Student: The target is an HNH endonuclease signature motif containing protein from Rhodococcus, possibly one domain of it: MSPAPQRPIHPVIAALTPAEHAAFLHRFHSKVQPNPDTGCHEWAAAACHLGYGRFGIDNRTYLAHRVAWTLAHGKDIPDGLQIDHRCRNPRCVNPDHLDAVTARDNTLASNAPTALNAAKFACDRGHLLIGHNLMTGPTGKRRCRICTNANTRRYQARRRLAAEVAAYNAAVAHGETPAPIRIHIRQRETSTHPNP

The starting minibinder is: MEIDIEIDQNVPNGIIMATVRLSLGEDPMNAVYYIQRSGNTFEVLDSYIVDDDDDDDDDYYDDYYDEDSLFPFSFIKSFALQQVYDYLLSQ

Computed backbone of the complex, before any changes:
């Protein structure tokens, strides 16, 4: 069967109203720092260890360079194509540095080895992939035990929150008194202090 | 369950940014809402979940963050935003 492709981006963007689209663009570009020396538009927010930027839309995570390409071209990335960096900078989201290429054509043209991670000595968070920390997954992929445990904890915490909200909603729907929610609200003051 | 909200009105163009932290004690989830105020009404222009996962091997995964699997965020989005609006109107 065909591999699971990356989730399409254009339909999510196209569903936005004009006001929502403007806020979306502001948020996206607020995470970008142009580099005049290289011409790259560097992602300055969340990224994986390999340097690909990550950007959230409607509670889903997308690769920032794929979002940038889609914004610039106003259409879906064509089926079967990948977005490749001509600049070789995985943090770059400048559409002028991004090409839509086939995986097959890209592989044949480059003859590049797929052993990119023969040089990977640490996980995306910098934990050394050695000793007890190095795990082998069911597919033979190398995995970080520290990160796997942290992801399991986050997943379980989210499930407990979902169950708590479901219980709250059920109580309200049945006319019962739900468990109280503690709420703290504060307004951020205007900051003039630089980071030390 | 606890909800901690920080409201930042220093964003350019009059946009209000509300950061919502949801927790049951540890490992909070953070959501950010970008809000536009028009008189006494408010409109959410954009929102996202703050996520710092560093194990981004997505060849074998659908996103666990799709809207159905994150059902609490739909409710908390509505509930938390009402708290934000009430707070802003009370100032």

Tutor: Every structure and outcome here reflects how a prediction model sees the interface, not a laboratory measurement.

Student: The first round is M1Q+N10L+S47Q. Binder M1 rests on target L161, E164, V165 and I181 and pairs backbones with R182. Binder N10 hydrogen-bonds to target T190, while binder S47 has no steady partner. What happens?

Tutor: The variant is far less likely to bind, by the model, so the starting design remains our reference. No reliable pose emerges. Polar glutamine may suit methionine's mostly hydrophobic site poorly, but the three changes cannot be separated.

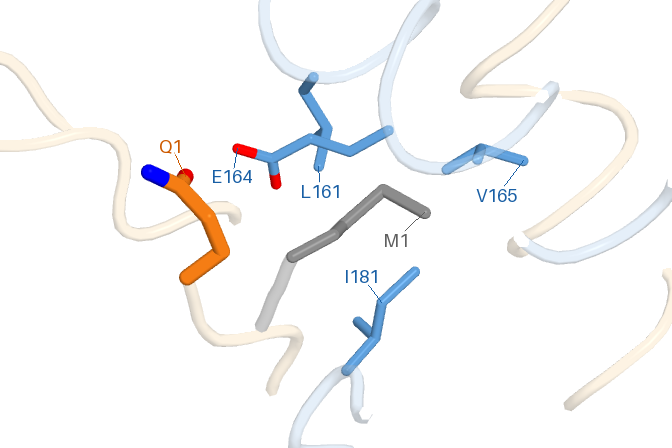
Binder M1Q beside target L161, E164, V165 and I181, with the old side chain gray, the new one orange and target residues blue. In every panel, a dashed line is a polar contact in that particular model; a bond that most other predictions lack is treated as absent in the text.

Student: What about L45A+D51E? Binder L45 lies against the target helix at A19 and A23, and binder D51 grazes target R158.

Tutor: Predicted stability is about the same, and the reference stays. Alanine meets target A19 and E20, and glutamate reaches target R154. Binder D52 and D55 gain salt bridges to target R158 and R154, perhaps offsetting the smaller side chain at 45.

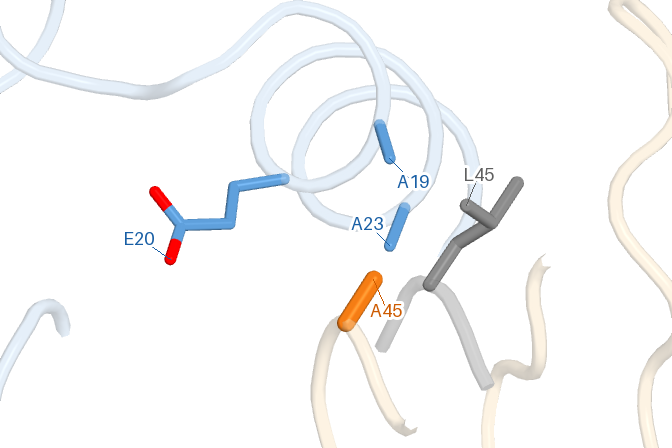
Binder L45A with target A19, E20 and A23.

Student: Next is I5L+D46A. In the binder's first strand, I5 pairs backbones with target H184 and R186 and touches I185. Binder D46 forms a salt bridge with target R27.

Tutor: This pair is predicted to destabilize the complex greatly, leaving no dependable pose. Leucine favors strands less than isoleucine does, and alanine cannot form the salt bridge. Either could matter.

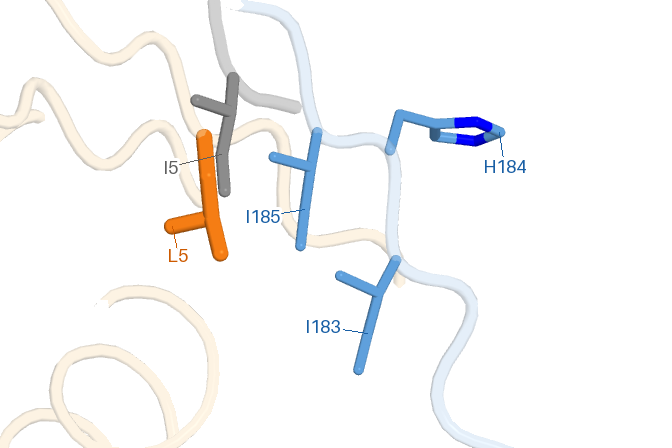
Binder I5L with target I183, H184 and I185.

Student: And M1P+I3F+D54P+Y65F? Binder M1 occupies its hydrophobic site, and binder I3 touches target I181 while pairing with R182 and H184. In the binder's long loop, D54 bridges to target R125, and Y65 meets target N59 and R158.

Tutor: By the model, binding becomes much less likely. With no trustworthy pose, I can only suggest that proline fills methionine's site poorly or phenylalanine crowds the paired strands.

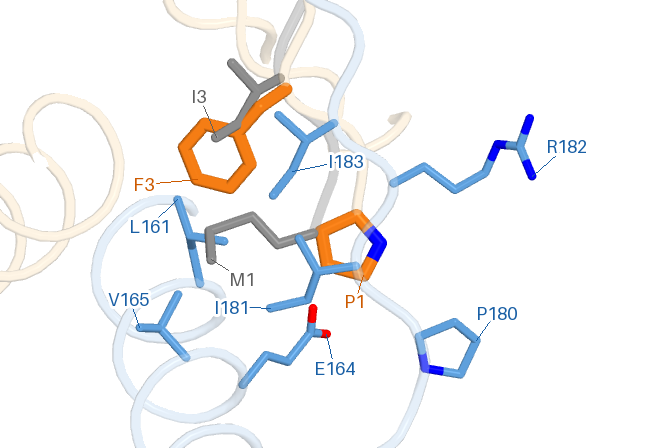
Binder M1P+I3F with target L161, E164, V165 and P180 through I183.

Student: How does I3V+E6Y+N10S+E26R fare? Binder I3 sits on target I181. Binder E6 bridges to target R186, binder N10 bonds to target T190, and binder E26 brushes target R153.

Tutor: It is predicted to destabilize the complex. The pose shifts, though valine keeps the strand pairing. Tyrosine lies against target R186 and R188 without a salt bridge, and the new serine and arginine find no steady partners. Removing acids near so many arginines may be costly.

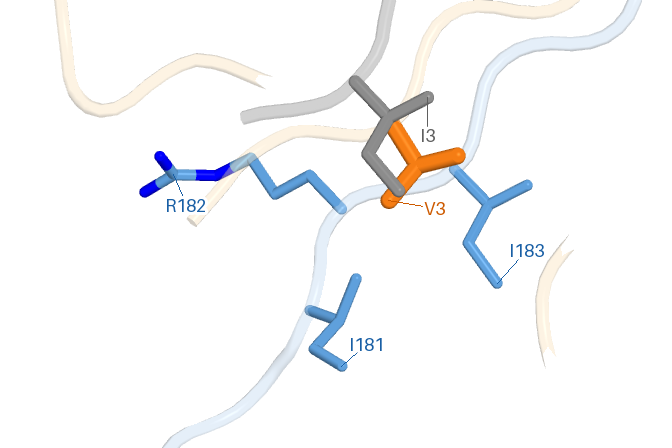
Binder I3V with target I181, R182 and I183.

Student: Then comes I3W+D27Y+D55E. Besides I3 on target I181, this changes two binder loop residues: D27, which bridges to target R153, and D55, which skims target C147 and N151.

Tutor: That design is far less likely to bind, by the model, and cannot be placed confidently. Tryptophan, like phenylalanine, may be too bulky at position 3, although replacing the acid at 27 could also contribute.

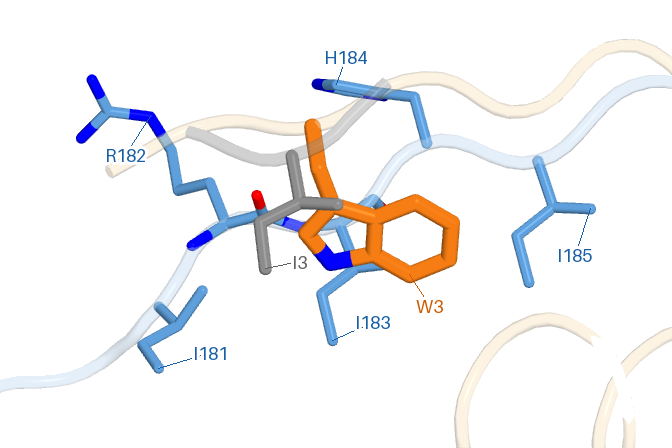
Binder I3W, laid onto the earlier design's pose, with target I181 through I185.

Student: What of N13V+Y48R+D63S+F79I? Binder N13 and D63 lack steady contacts. Binder Y48 lies against target R27, and F79, in the binder's helix, covers target I181 and I183.

Tutor: The model predicts a destabilized complex, so we still keep the starting design. In a shifted pose, the new arginine sits near target R27, and isoleucine hardly reaches target I181 and I183. Charge repulsion and thinner packing are both plausible causes.

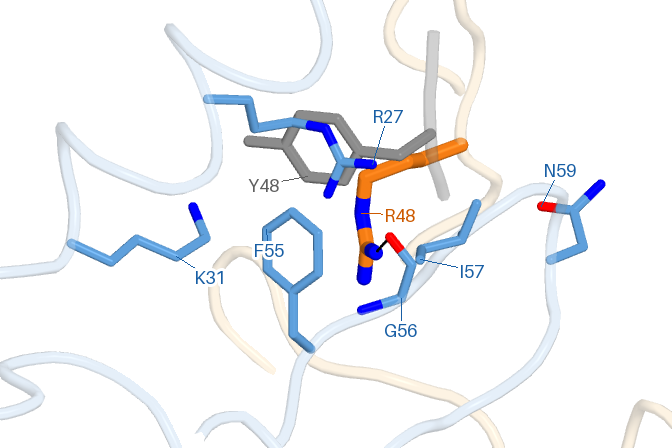
Binder Y48R with target R27, K31, G56 and I57.

Student: Now I3L+L70Q. Binder I3 touches target I181 from the paired strand, while L70 in the binder's helix has no steady contact.

Tutor: These changes are predicted to stabilize the complex, and both enter the reference. Leucine preserves the backbone pairing and rests on target I183, while binder M1 gains target Y168. Glutamine has no steady partner. Leucine may fit better than smaller or aromatic residues, but its effect is not isolated.

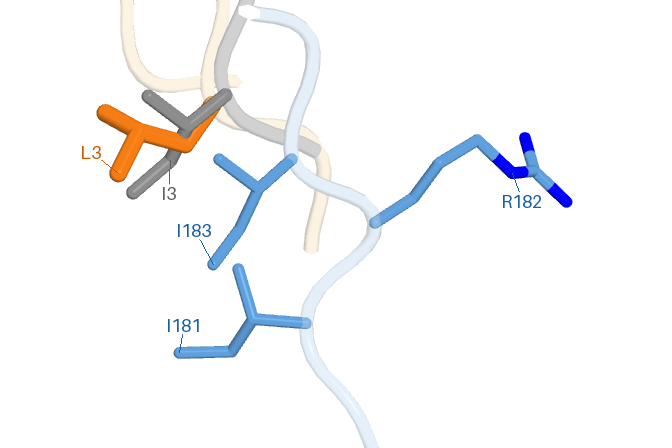
Binder I3L with target I181, R182 and I183.

Student: From there, what does E2R+I5G+Y64L+D68N do? Binder E2 bridges to target R182, and binder I5 pairs with the target strand beside I185. Binder Y64 touches target Y155, and binder D68 grazes target R159.

Tutor: It makes binding far less likely, by the model, with no reliable pose. Flexible glycine probably weakens the strand, and arginine would place a positive charge beside target R182.

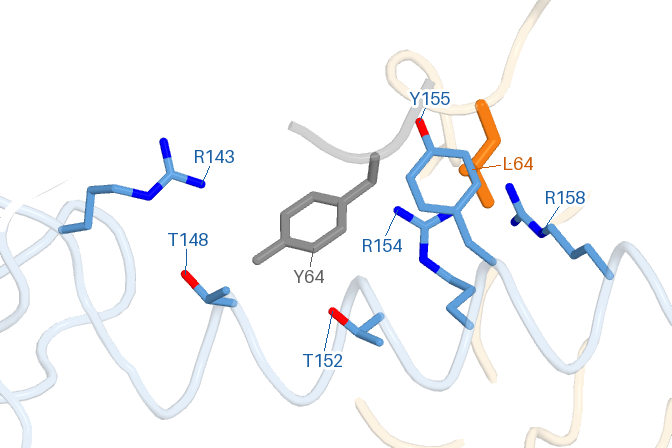
Binder Y64L, laid onto the earlier design's pose, with target R154, Y155 and R158.

Student: Consider L22K+L24F+D52L. Binder L22 and L24 both touch target L161, the latter also reaching target R160 and E164. Binder D52 bridges to target R154.

Tutor: A large destabilization is predicted, and the reference holds. Lysine still meets target L161, and phenylalanine meets target A157, R160 and L161, but the salt bridge disappears and binder M1 loses target Y168. Putting charge against a leucine while removing an acid may explain it.

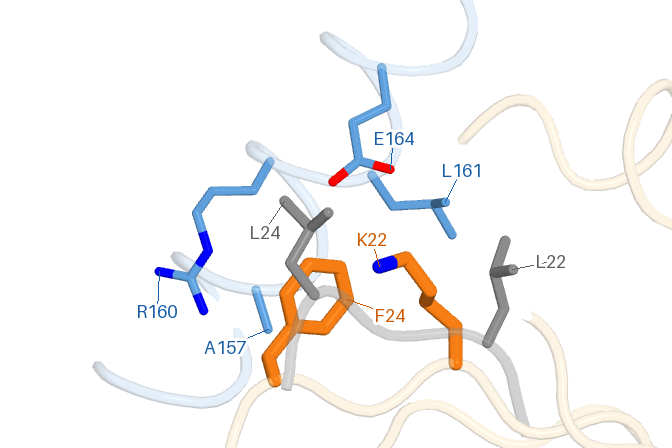
Binder L22K+L24F with target A157, R160, L161 and E164, the old binder laid onto the new pose.

Student: And D55E+Y64E+P72S? Binder D55 brushes target N151, binder Y64 touches target Y155, and P72 in the binder's helix rests on target A162 and V165.

Tutor: This variant is more likely to bind, by the model, and becomes the reference. Binder E64 meets target R60, while binder E55 and S72 make only glancing contacts. Elsewhere, binder S47 and I49 hydrogen-bond to target D58, and binder D51 bridges to target R54. Removing proline may relax the helix, and added acid may suit this basic surface, but no single change earns the credit.

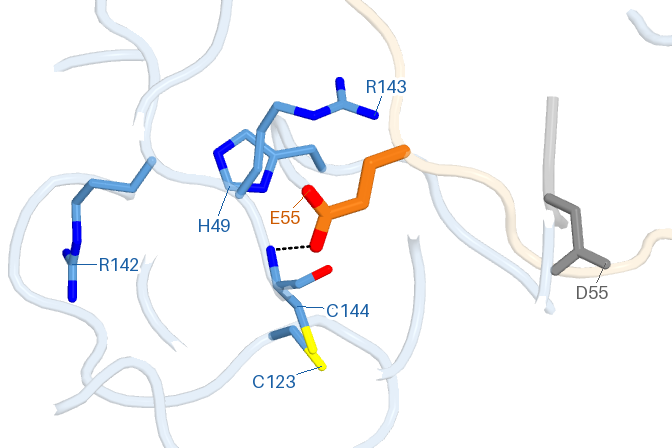
Binder D55E with target H49, R143 and C144, the old binder laid onto the new pose.

Student: Next is M29S+D59E. M29, in the binder's third strand, just reaches target L161, and binder D59 has no steady partner.

Tutor: Together they are predicted to destabilize the complex. Serine skims target R158 and L161, glutamate stays unpartnered, and binder S47 and I49 lose their bonds to target D58. The contacts at the changed positions do not explain that loss.

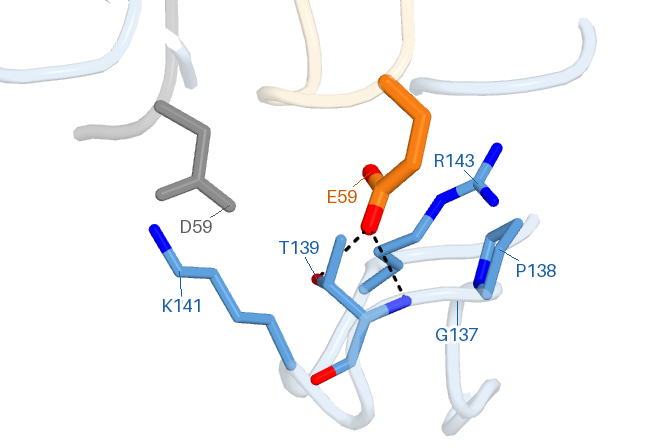
Binder D59E with target T139, K141 and R143, the old binder laid onto the new pose.

Student: What about L45I+Y48W, in the binder's fourth strand? L45 touches target A19, E20 and A23, and Y48 touches target R27 and G56.

Tutor: Binding is less likely, by the model. Isoleucine keeps the same partners, whereas tryptophan lies on target R27 and K31. Binder S47 loses its hydrogen bond to target D58, and binder D27 its bridge to target R153. The larger ring may disturb how this strand sits.

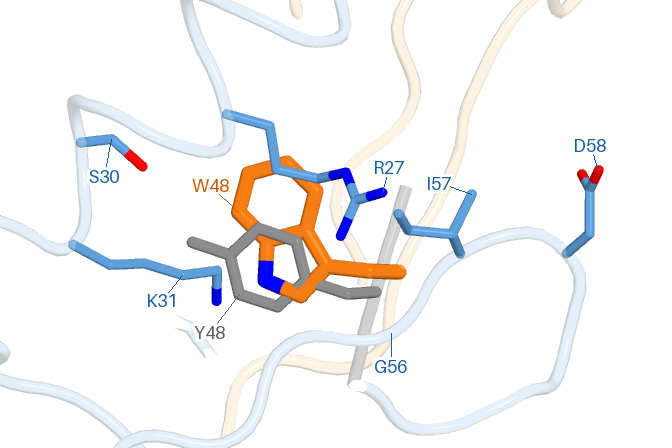
Binder Y48W with target R27, K31, G56 and D58.

Student: How about E55P+F79M? Binder E55 grazes target H49 and C144, and binder F79 covers target I181 and I183.

Tutor: The pair is predicted to destabilize the complex severely. Methionine retains both isoleucines and proline has no steady contact, but the pose moves and binder M1 loses target L161, E164 and V165. A stiffened loop or the missing aromatic ring could be responsible.

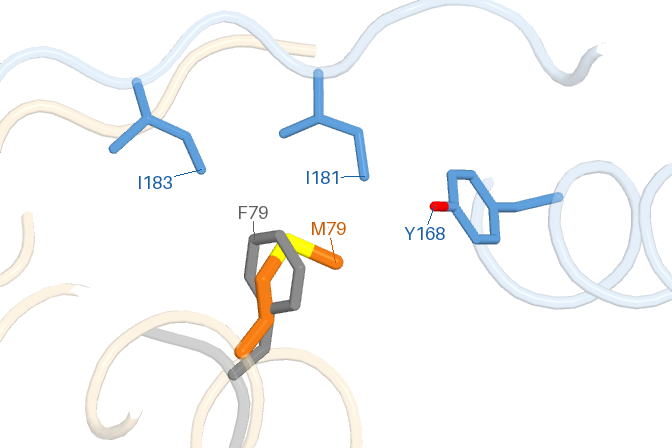
Binder F79M with target Y168, I181 and I183.

Student: And E55R+F75Y+F79M? Binder E55 and F79 start with those same contacts, and binder F75 nestles against target V165, Y168 and I181.

Tutor: By the model, this design is much less likely to bind. The pose shifts, with tyrosine on target Y168 and V172, methionine scarcely reaching target I181, and arginine brushing target A47, R54 and N151. Every variant replacing binder F79 fares worse, suggesting its ring matters, though other changes always accompany it.

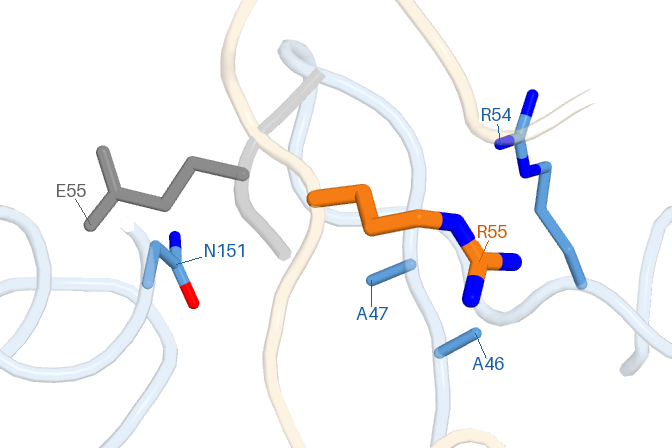
Binder E55R with target A47, R54 and N151, the old binder laid onto the new pose.

Student: Now I7L+D68T+Q70F+F71Y. Binder I7 touches target I185 and pairs with R186 and R188. In the binder's helix, D68 meets target R159 and A162, Q70 now hydrogen-bonds to target N59, and F71 covers target A162, V165 and A166.

Tutor: The set is predicted to destabilize the complex, so the reference is unchanged. Leucine keeps the strand pairing, but the pose shifts, threonine only grazes target A162, and neither new aromatic residue holds a contact. Poorer helix packing seems a likely reason.

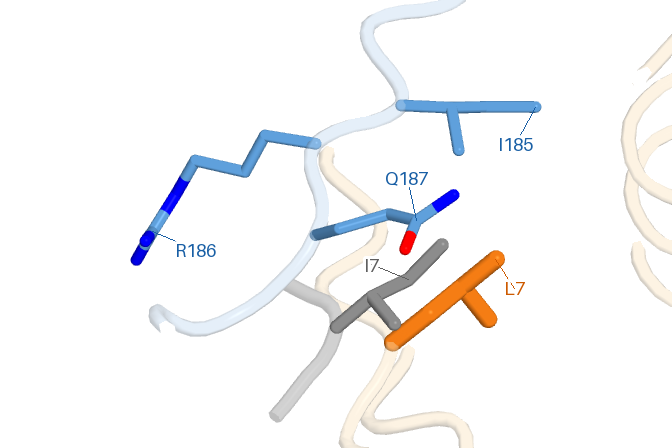
Binder I7L with target I185, R186 and Q187.

Student: What does I15L+D63Y+S69D+S72I do? Binder I15 has no steady partner, and binder D63 bonds through its backbone to target R7 and T61. Binder S69 hydrogen-bonds to target R158, and binder S72 skims target L161, A162 and V165.

Tutor: It is predicted to stabilize the complex and becomes the reference. Tyrosine keeps the backbone bond to target T61, lies against target M1, R54 and T61, and hydrogen-bonds to R54. Aspartate bridges to target R158, isoleucine settles on target L161 and A162, and leucine brushes target A23. Fuller packing and charge pairing may both contribute.

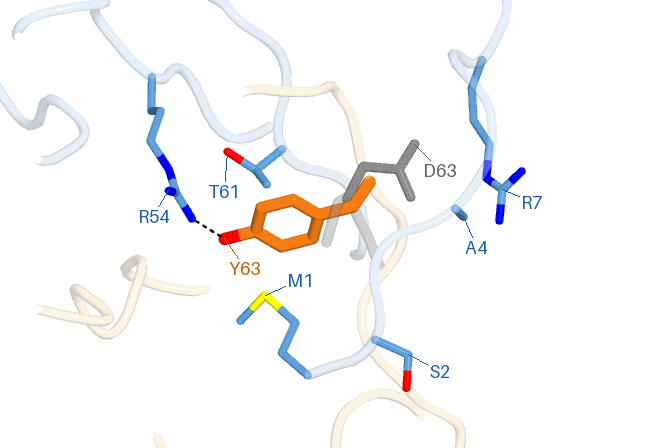
Binder D63Y with target M1, R7, R54 and T61.

Student: Which design is best overall?

Tutor: The one carrying I3L+I15L+D55E+D63Y+Y64E+S69D+L70Q+P72I. By the model, it has a confident interface and is far more likely to bind than the start. Its sequence is: MELDIEIDQNVPNGLIMATVRLSLGEDPMNAVYYIQRSGNTFEVLDSYIVDDDDEDDDDYYDYEYDEDDQFIFSFIKSFALQQVYDYLLSQ

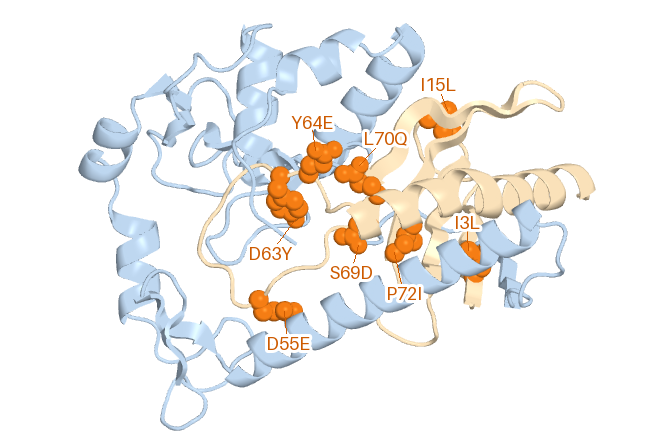
The whole final complex, with the target pale blue, the binder pale orange and side chains that differ from the start as orange spheres.

Student: So what does this target want from a binder?

Tutor: The predictions favor a first strand that pairs with target R182 through R188, carrying leucine at binder position 3 and isoleucines at 5 and 7. They favor hydrophobic cover from binder M1, L22, L24, F71, I72, F75 and F79 over target L161, A162, V165, Y168, I181 and I183. The binder's fourth strand bonds to target D58 and sets D46 and Y48 against target R27, while binder Y63 meets target R54 and T61. Acids at binder positions 8, 51, 62, 64 and 69 pair with target arginines.

Since the changes come in groups, the cautions are inferences. The predictions favor avoiding aromatics at binder position 3, glycine within the first strand, positive charges facing target arginines, and replacements for binder M1, Y48 or F79.